# Mutating a minibinder against a putative metal-dependent hydrolase

The starting design was a 66-residue minibinder modeled against a putative metal-dependent hydrolase from a Trueperaceae bacterium. All structures and binding effects described here were computed, and none was tested experimentally.

Target sequence: MPETYPIGRLTLPASLDLGAVMTAIDRIEALPSVLTAALDGCADLDHPIREGAWTIRQLTHHVADSHMNAFARTKLALTVDGPTVLTYDEVAWSRSADAALPVEPSLALLGGLHRRWVELLRSLGPAELERPWHVPDKPVTYQLWRLPLVYGWHGDHHVAQIERAREHFGI

Starting binder sequence: QEPSDFMDEFFYDLGREYYDQARALRDAGGDPERVRQLLQNAYFFFQMAILHGSNPEIKRKARAYL

Here is the predicted structure of the unmutated complex.
Amino acid sequence: MPETYPIGRLTLPASLDLGAVMTAIDRIEALPSVLTAALDGCADLDHPIREGAWTIRQLTHHVADSHMNAFARTKLALTVDGPTVLTYDEVAWSRSADAALPVEPSLALLGGLHRRWVELLRSLGPAELERPWHVPDKPVTYQLWRLPLVYGWHGDHHVAQIERAREHFGI
Amino acid sequence: QEPSDFMDEFFYDLGREYYDQARALRDAGGDPERVRQLLQNAYFFFQMAILHGSNPEIKRKARAYL
Repeated sequence: MPETYPIGRLTLPASLDLGAVMTAIDRIEALPSVLTAALDGCADLDHPIREGAWTIRQLTHHVADSHMNAFARTKLALTVDGPTVLTYDEVAWSRSADAALPVEPSLALLGGLHRRWVELLRSLGPAELERPWHVPDKPVTYQLWRLPLVYGWHGDHHVAQIERAREHFGI
Repeated sequence: QEPSDFMDEFFYDLGREYYDQARALRDAGGDPERVRQLLQNAYFFFQMAILHGSNPEIKRKARAYL
């Protein structure tokens, strides 16, 4: 059975690490092409990535949904002082009517979204990267720089899940 | 159980790893600043576990650390 964490675990630095941020931005930049390649020729997009998990189709749409929210959070952290960002129910989002669509609309969305996101992130200096954001109902402050680190990893993680599932199940 | 990508479990496991590293370093008399940094990462990942997925047991366990 394919591993849940095929590229290992996300590691965060103790404080802002500009080199780590730059590497994460490169991962974000590559993601639309790498995901498109991982899906090419897939025989069964409705196959789960592992027992009890989402299908390849659901996971692909999830990457688009997740990164759209992360892009919005990035812009909020830059344009509002200490914003509280919205959360969303990933499982509920995976069940809406658009989740049944082919993957191509989500790949196109990621292409445009990531191009804008990379341009934005590369324009930031340390002061912008240290800007705070919050989640509802908690006083804990998070820095903007955590976002590219999490989501650079997140894209690669889900690509690897798709690749491992296709290899394991011959699809 | 509802199908998911298990990001709540992933984040919770990461939070636990940082938390355990922080405790081990503190118990060994390690640098308090490094202990605080490890704890900050642990709390970040516990919060990410609360924000992602829909597994109420994972959310309950993550909240207990906060």

The binder presented two helices. On the first, Met7, Phe10 and Leu14 covered a target surface that included Leu10 and Trp153. On the second, Phe44 and Phe45 met target Leu12, while Gln47 and Leu51 lay against target Val135. The binder's N-terminal loop ran past target Trp54.

## Trial 1: F10I and F44Q

Binder Phe10 rested on target Tyr5, Arg9, Leu10 and Trp153, and binder Phe44 on target Leu12, Tyr142, Arg146 and Val150. With F10I and F44Q, predicted binding was reduced. The binder could not be placed reliably; losing aromatic surface on both helices was a plausible cause.

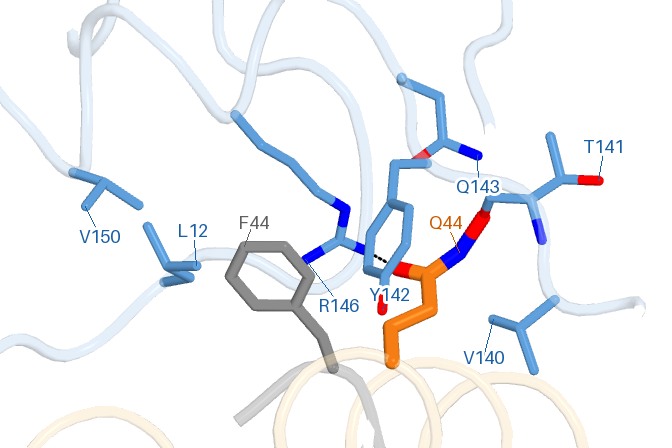
F44Q near target Leu12, Tyr142 and Val150, with the old side chain gray, the new one orange and target residues blue. Dashes in these pictures mark polar contacts in a single prediction; the discussion ignores those that don't recur across predictions.

## Trial 2: D5L and Q47D

D5L replaced an aspartate that hydrogen-bonded to target His62 and His158 but sat near the like-charged Glu90. Q47D changed a glutamine lying against target Val135, Lys138 and Tyr142. Predicted binding improved, and both mutations entered the working design.

Binder Leu5 now touched target Thr4 and Arg50, while binder Asp47 formed a salt bridge with target Lys138 and a hydrogen bond to Tyr142. Either the new charge pair or relief of repulsion could have helped.

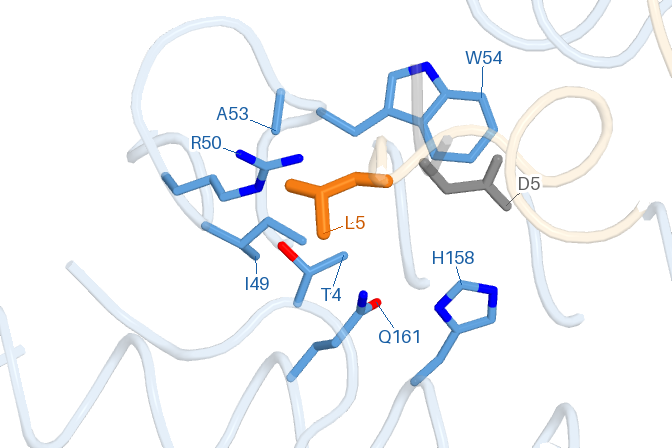
D5L with target Thr4, Arg50, Trp54 and His158.

## Trial 3: P3T

Binder Pro3 touched target Thr4 and hydrogen-bonded through its backbone to target Arg50. P3T left predicted binding essentially unchanged and was not kept. Threonine only grazed those residues, suggesting that these contacts contributed little.

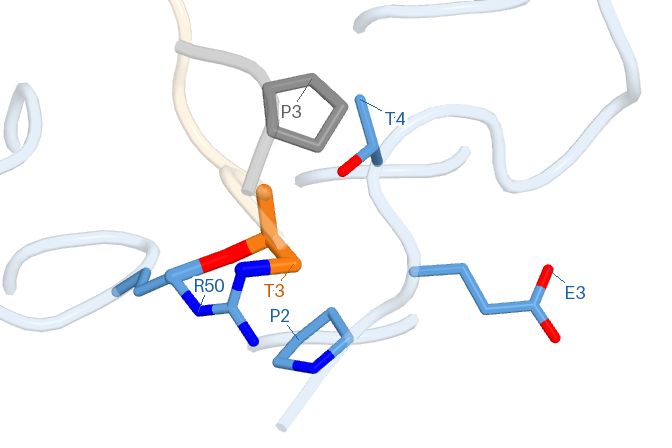
P3T beside target Thr4 and Arg50, with the old binder overlaid on the new pose.

## Trial 4: E2P and D47Q

E2P removed a glutamate paired with target Arg50, and D47Q reverted the aspartate that engaged target Lys138 and Tyr142. Predicted binding was greatly reduced, and no dependable pose emerged. Giving up both salt bridges may have been responsible, though proline could also have constrained the loop.

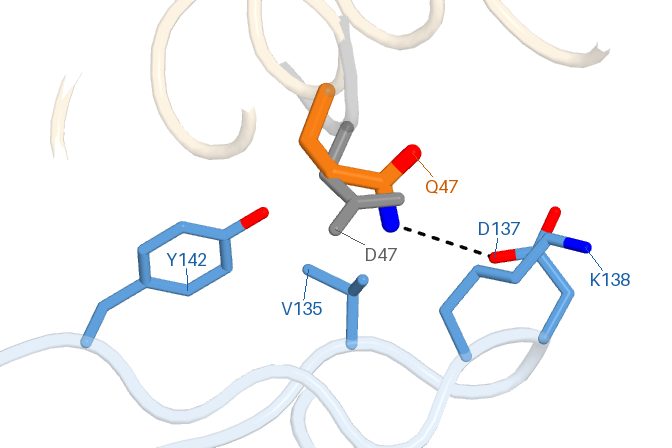
D47Q among target Val135, Lys138 and Tyr142.

## Trial 5: L51H

Binder Leu51 nestled against target Val85, Thr87, Val135 and Pro136, its backbone bonded to that of target Tyr88. L51H reduced predicted binding. Histidine retained only the Thr87 and Val135 contacts, so its polar ring probably fitted this largely nonpolar patch less well.

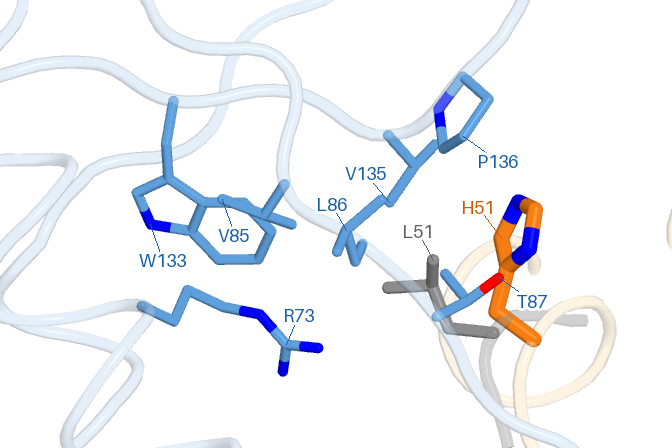
L51H with target Val85, Thr87, Val135 and Pro136.

## Trial 6: F10Y and G53P

F10Y added a hydroxyl to the ring contacting target Tyr5 and Trp153, while G53P replaced a glycine that brushed target Tyr88. The pair improved predicted binding and was carried forward.

Binder Tyr10 lay against target Thr4, Tyr5 and His157, hydrogen-bonding to the Thr4 backbone and to Gln161. Binder Pro53 made only light contact but may have stiffened its loop. The two contributions could not be separated.

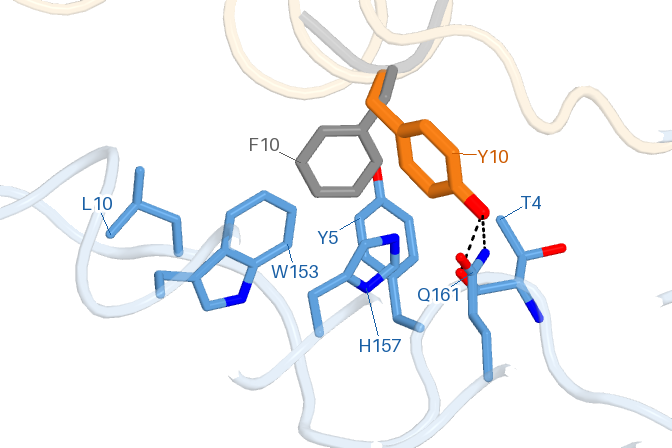
F10Y amid target Thr4, Tyr5, His157 and Gln161.

## Trial 7: L5A

L5A shortened binder Leu5, which by then had no persistent target contact. The reduction in predicted binding was large. Alanine only skimmed the target, while binder Tyr10 lost its hydrogen bond to target Thr4 and binder Asp13 its salt bridge to target Arg9. Leucine's own contacts did not explain this; the effect may have been indirect.

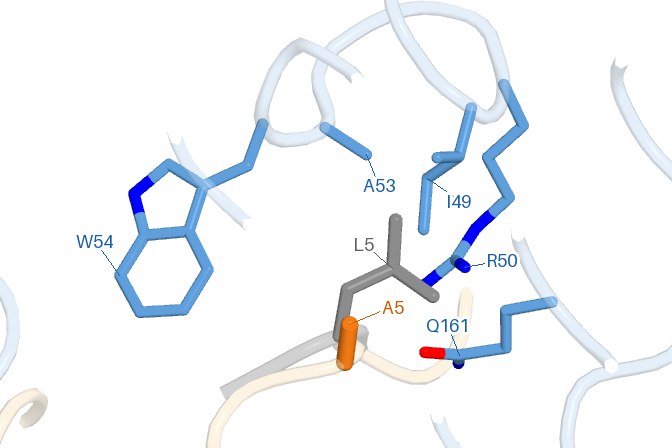
L5A near target Ile49, Arg50 and Gln161.

## Trial 8: L14Y and F45Y

Binder Leu14 leaned on target Tyr5 and Arg9, and binder Phe45 on target Leu10 and Leu12. Combining L14Y with F45Y sharply reduced predicted binding and left the pose uncertain. Extra bulk at position 14 or a hydroxyl against the target leucines may have spoiled the fit.

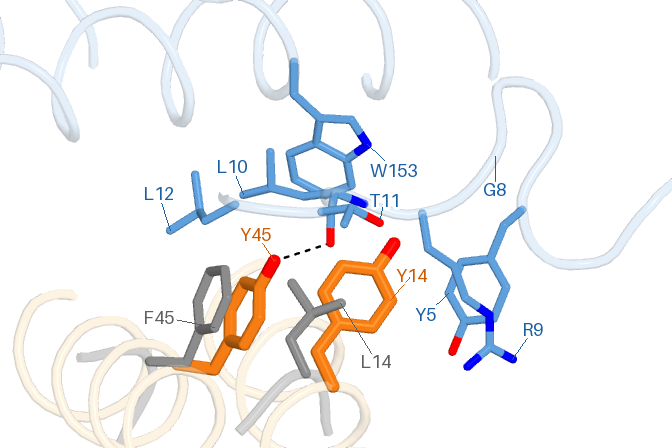
L14Y and F45Y along target Tyr5, Arg9, Leu10 and Leu12.

## Trial 9: F6K

F6K put a lysine where the binder's phenyl ring had met target Trp54 and Val91. Predicted binding was much reduced. Lysine found no lasting partner, and binder Tyr10 shifted from target Thr4 and His157 toward Trp153. The ring at position 6 had probably served as a hydrophobic anchor for the loop.

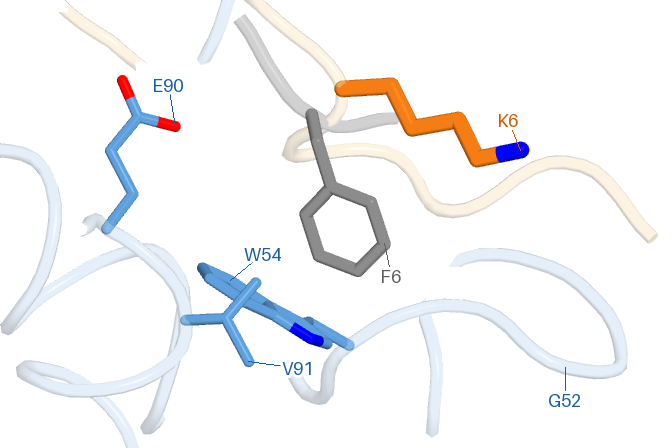
F6K beside target Trp54, Glu90 and Val91.

## Trial 10: Y10Q and F45V

Y10Q replaced the tyrosine bonded to target Thr4 and Gln161, and F45V the ring lying on target Leu10 and Leu12. Together they greatly reduced predicted binding. Both new side chains made only glancing contact, apparently too small to fill the space the rings had occupied.

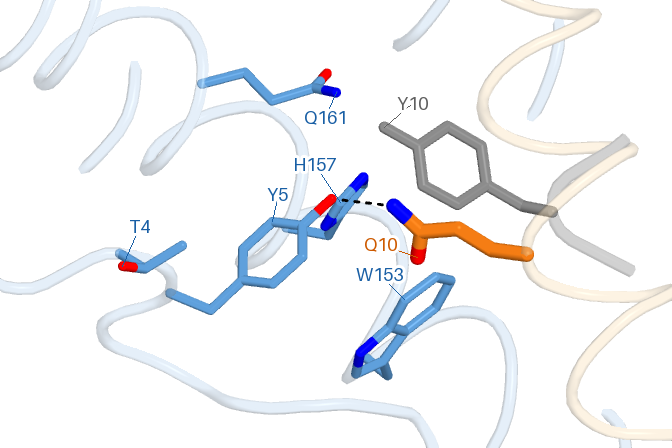
Y10Q with target Tyr5, Trp153 and His157.

## Trial 11: M7F and P53G

Binder Met7 sat against target Glu90, Trp153 and His154, while binder Pro53 lightly touched target Thr87 through Asp89. After M7F and P53G, predicted binding was strongly reduced. Binder Phe7 reached target His157 but lost Glu90, and binder Tyr10 left target His157 and Thr4. The new ring may have crowded out the tyrosine, although glycine could also have loosened its own loop.

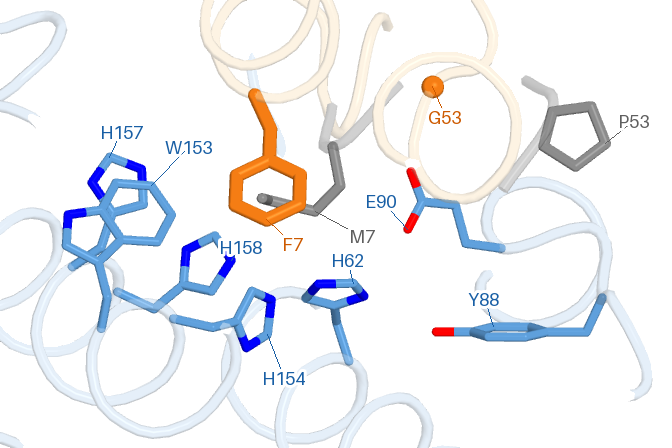
M7F and P53G with target Tyr88, Glu90, Trp153 and His157.

## Trial 12: Y10F and Q40A

Y10F took the hydroxyl from the tyrosine engaging target Thr4 and Gln161, and Q40A trimmed a glutamine that scarcely reached target Tyr142, Gln143 and Arg146. Predicted binding was reduced. Binder Phe10 settled on target Tyr5 and Trp153 without the hydrogen bonds, a likelier cause than the peripheral alanine, though neither mutation was isolated.

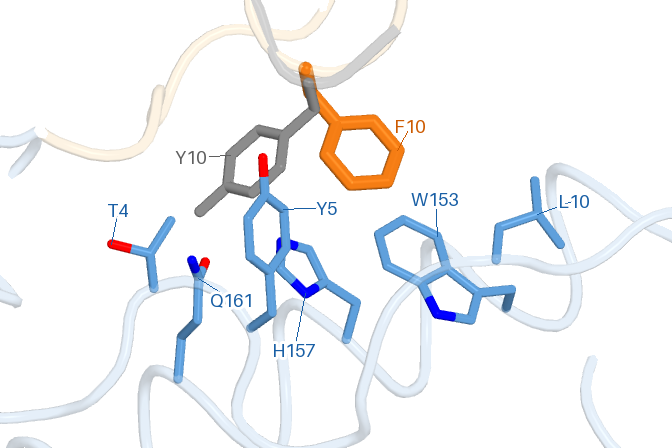
Y10F near target Thr4, Tyr5, Trp153 and Gln161.

## Trial 13: M48F

M48F enlarged binder Met48, whose packing partner was target Tyr151. This improved predicted binding, and the mutation joined the working design. Phenylalanine kept that contact and added target Trp133, Leu147 and Val150. As the only mutation, it earned the credit, most likely by filling this hydrophobic pocket more completely.

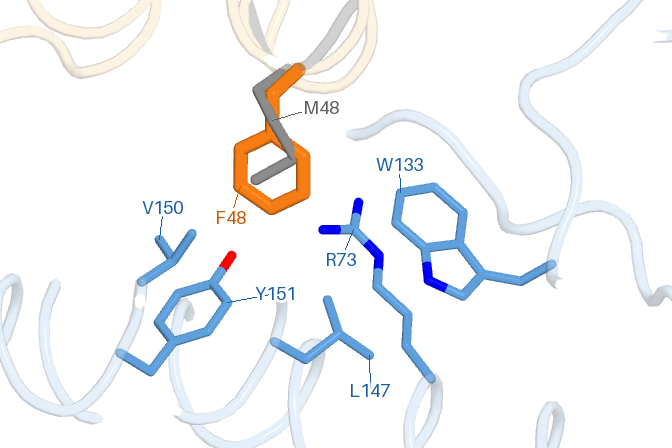
M48F among target Trp133, Leu147, Val150 and Tyr151.

## Trial 14: H52E and L66E

Binder His52 hydrogen-bonded to target Arg73 and rested on Tyr88 and Glu90; binder Leu66 just brushed target Lys138. H52E with L66E brought a large reduction in predicted binding.

The glutamates did form salt bridges, to target Arg73 and Lys138 respectively. However, binder Glu52 also sat near target Glu90, which lost its packing against binder Met7. Repulsion and the cost of burying charge may have outweighed the new pairs.

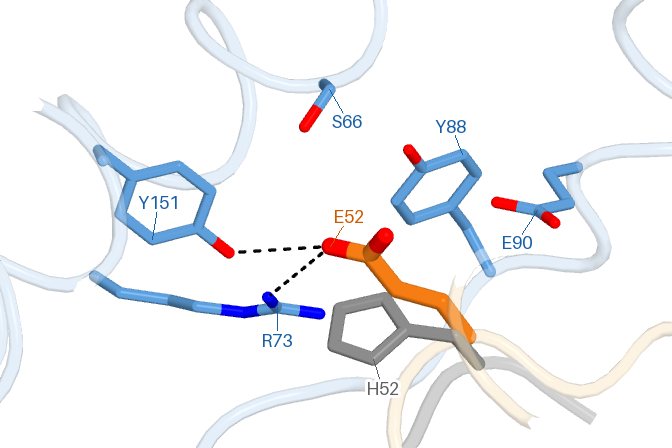
H52E with target Arg73, Tyr88, Glu90 and Tyr151.

## Trial 15: Y10H and D13T

Y10H exchanged the tyrosine spanning target Thr4 and Gln161, and D13T the aspartate bonded to target Tyr5 and Arg9. Predicted binding was heavily reduced. Histidine engaged only target Tyr5, and threonine hardly touched the target. A new salt bridge from binder Glu17 to target Arg9 apparently could not make up for the lost polar contacts.

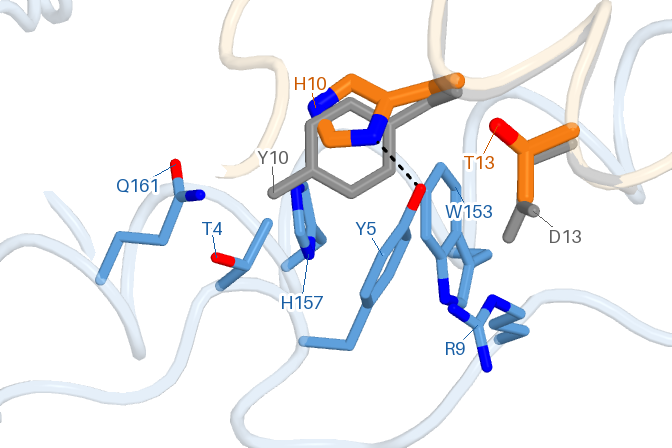
Y10H and D13T beside target Thr4, Tyr5, Arg9 and Gln161.

## Trial 16: L5D and Y10F

L5D and Y10F restored starting residues in place of a leucine now touching target Ala53 and the tyrosine linked to target Thr4 and Gln161. The double reversion reduced predicted binding. Binder Asp5 paired with target Arg50, but binder Phe10 again lay on target Tyr5 and Trp153 without hydrogen bonds, consistent with a role for the hydroxyl.

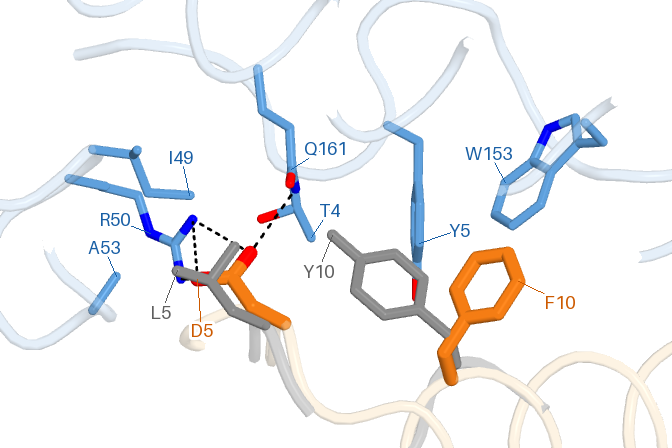
Y10F and L5D with target Tyr5, Arg50, Ala53 and Trp153.

## Trial 17: Y10H and S54N

Binder Tyr10 contacted target Thr4, Tyr5, His157 and Gln161, while binder Ser54 hydrogen-bonded to target Asp89 and the Val91 backbone. With Y10H and S54N, predicted binding was greatly reduced. Histidine bonded to target Tyr5 and touched Arg9 and Trp153, but seemed too short to replace tyrosine. Asparagine stayed against target Val91 without serine's hydrogen bonds, a possible further cost.

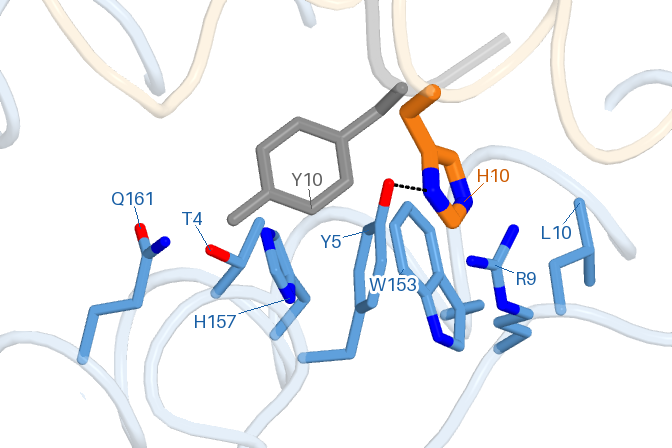
Y10H amid target Tyr5, Arg9 and Trp153.

## Trial 18: L14Q and D47P

L14Q changed the leucine against target Tyr5 and Arg9, and D47P the aspartate contacting target Val135, Lys138 and Tyr142. Predicted binding was severely reduced, and the binder had no well-defined placement. Proline removed the charge and probably distorted the second helix, while glutamine may have weakened packing along the first.

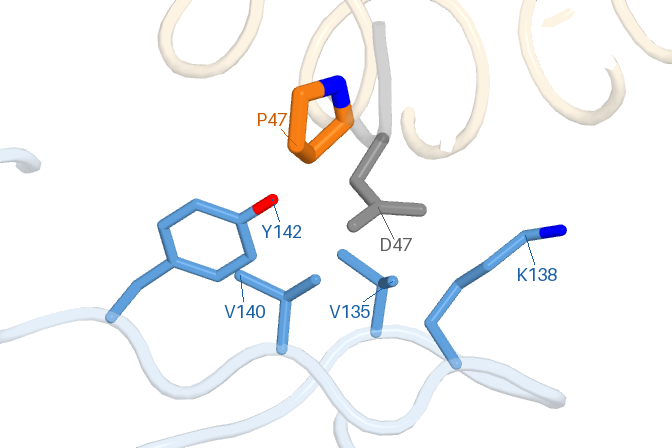
D47P near target Val135, Lys138 and Tyr142.

## The final design and what this target wants

The best design came from trial 13 and carried D5L, F10Y, Q47D, M48F and G53P. Its predicted binding was greatly improved over the start, with a confidently modeled interface.

Final binder sequence: QEPSLFMDEYFYDLGREYYDQARALRDAGGDPERVRQLLQNAYFFFDFAILHPSNPEIKRKARAYL

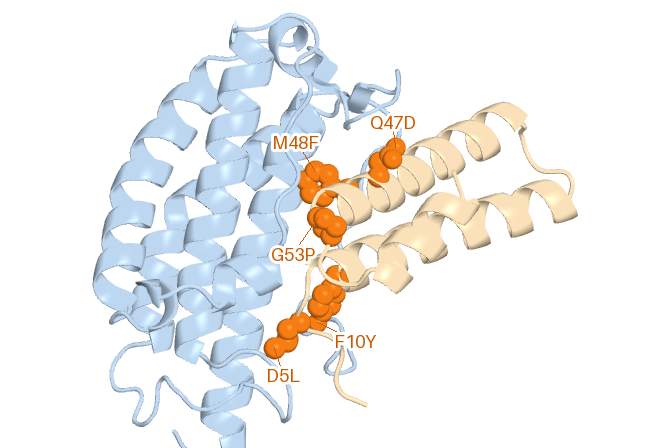
The final complex, with the target pale blue, the binder pale orange and side chains that differ from the start as orange spheres.

The predictions favored a hydrophobic face on the binder's second helix: Phe44 and Phe45 over target Leu12, Phe48 against target Trp133 and Tyr151, and Leu51 beside target Val135. Nearer the binder's N-terminus, they favored Leu5 in the loop, Phe6 on target Trp54, a flexible Met7 by target Trp153, and Leu14 against target Tyr5. Single mutations supported the choices at positions 5, 6, 48 and 51; the others rested on paired changes.

Around that core, and also on paired evidence, the models preferred polar groups with the right reach: binder Tyr10 to target Thr4 and Gln161, binder Asp13 to target Arg9, and binder Asp47 to target Lys138. His52, Pro53 and Ser54 formed the favored binder loop after the second helix.

The predictions argued against shrinking the aromatic anchors, putting polar side chains on hydrophobic patches, introducing proline within the second helix, or bringing an acid close to target Glu90, even when it gained a salt bridge.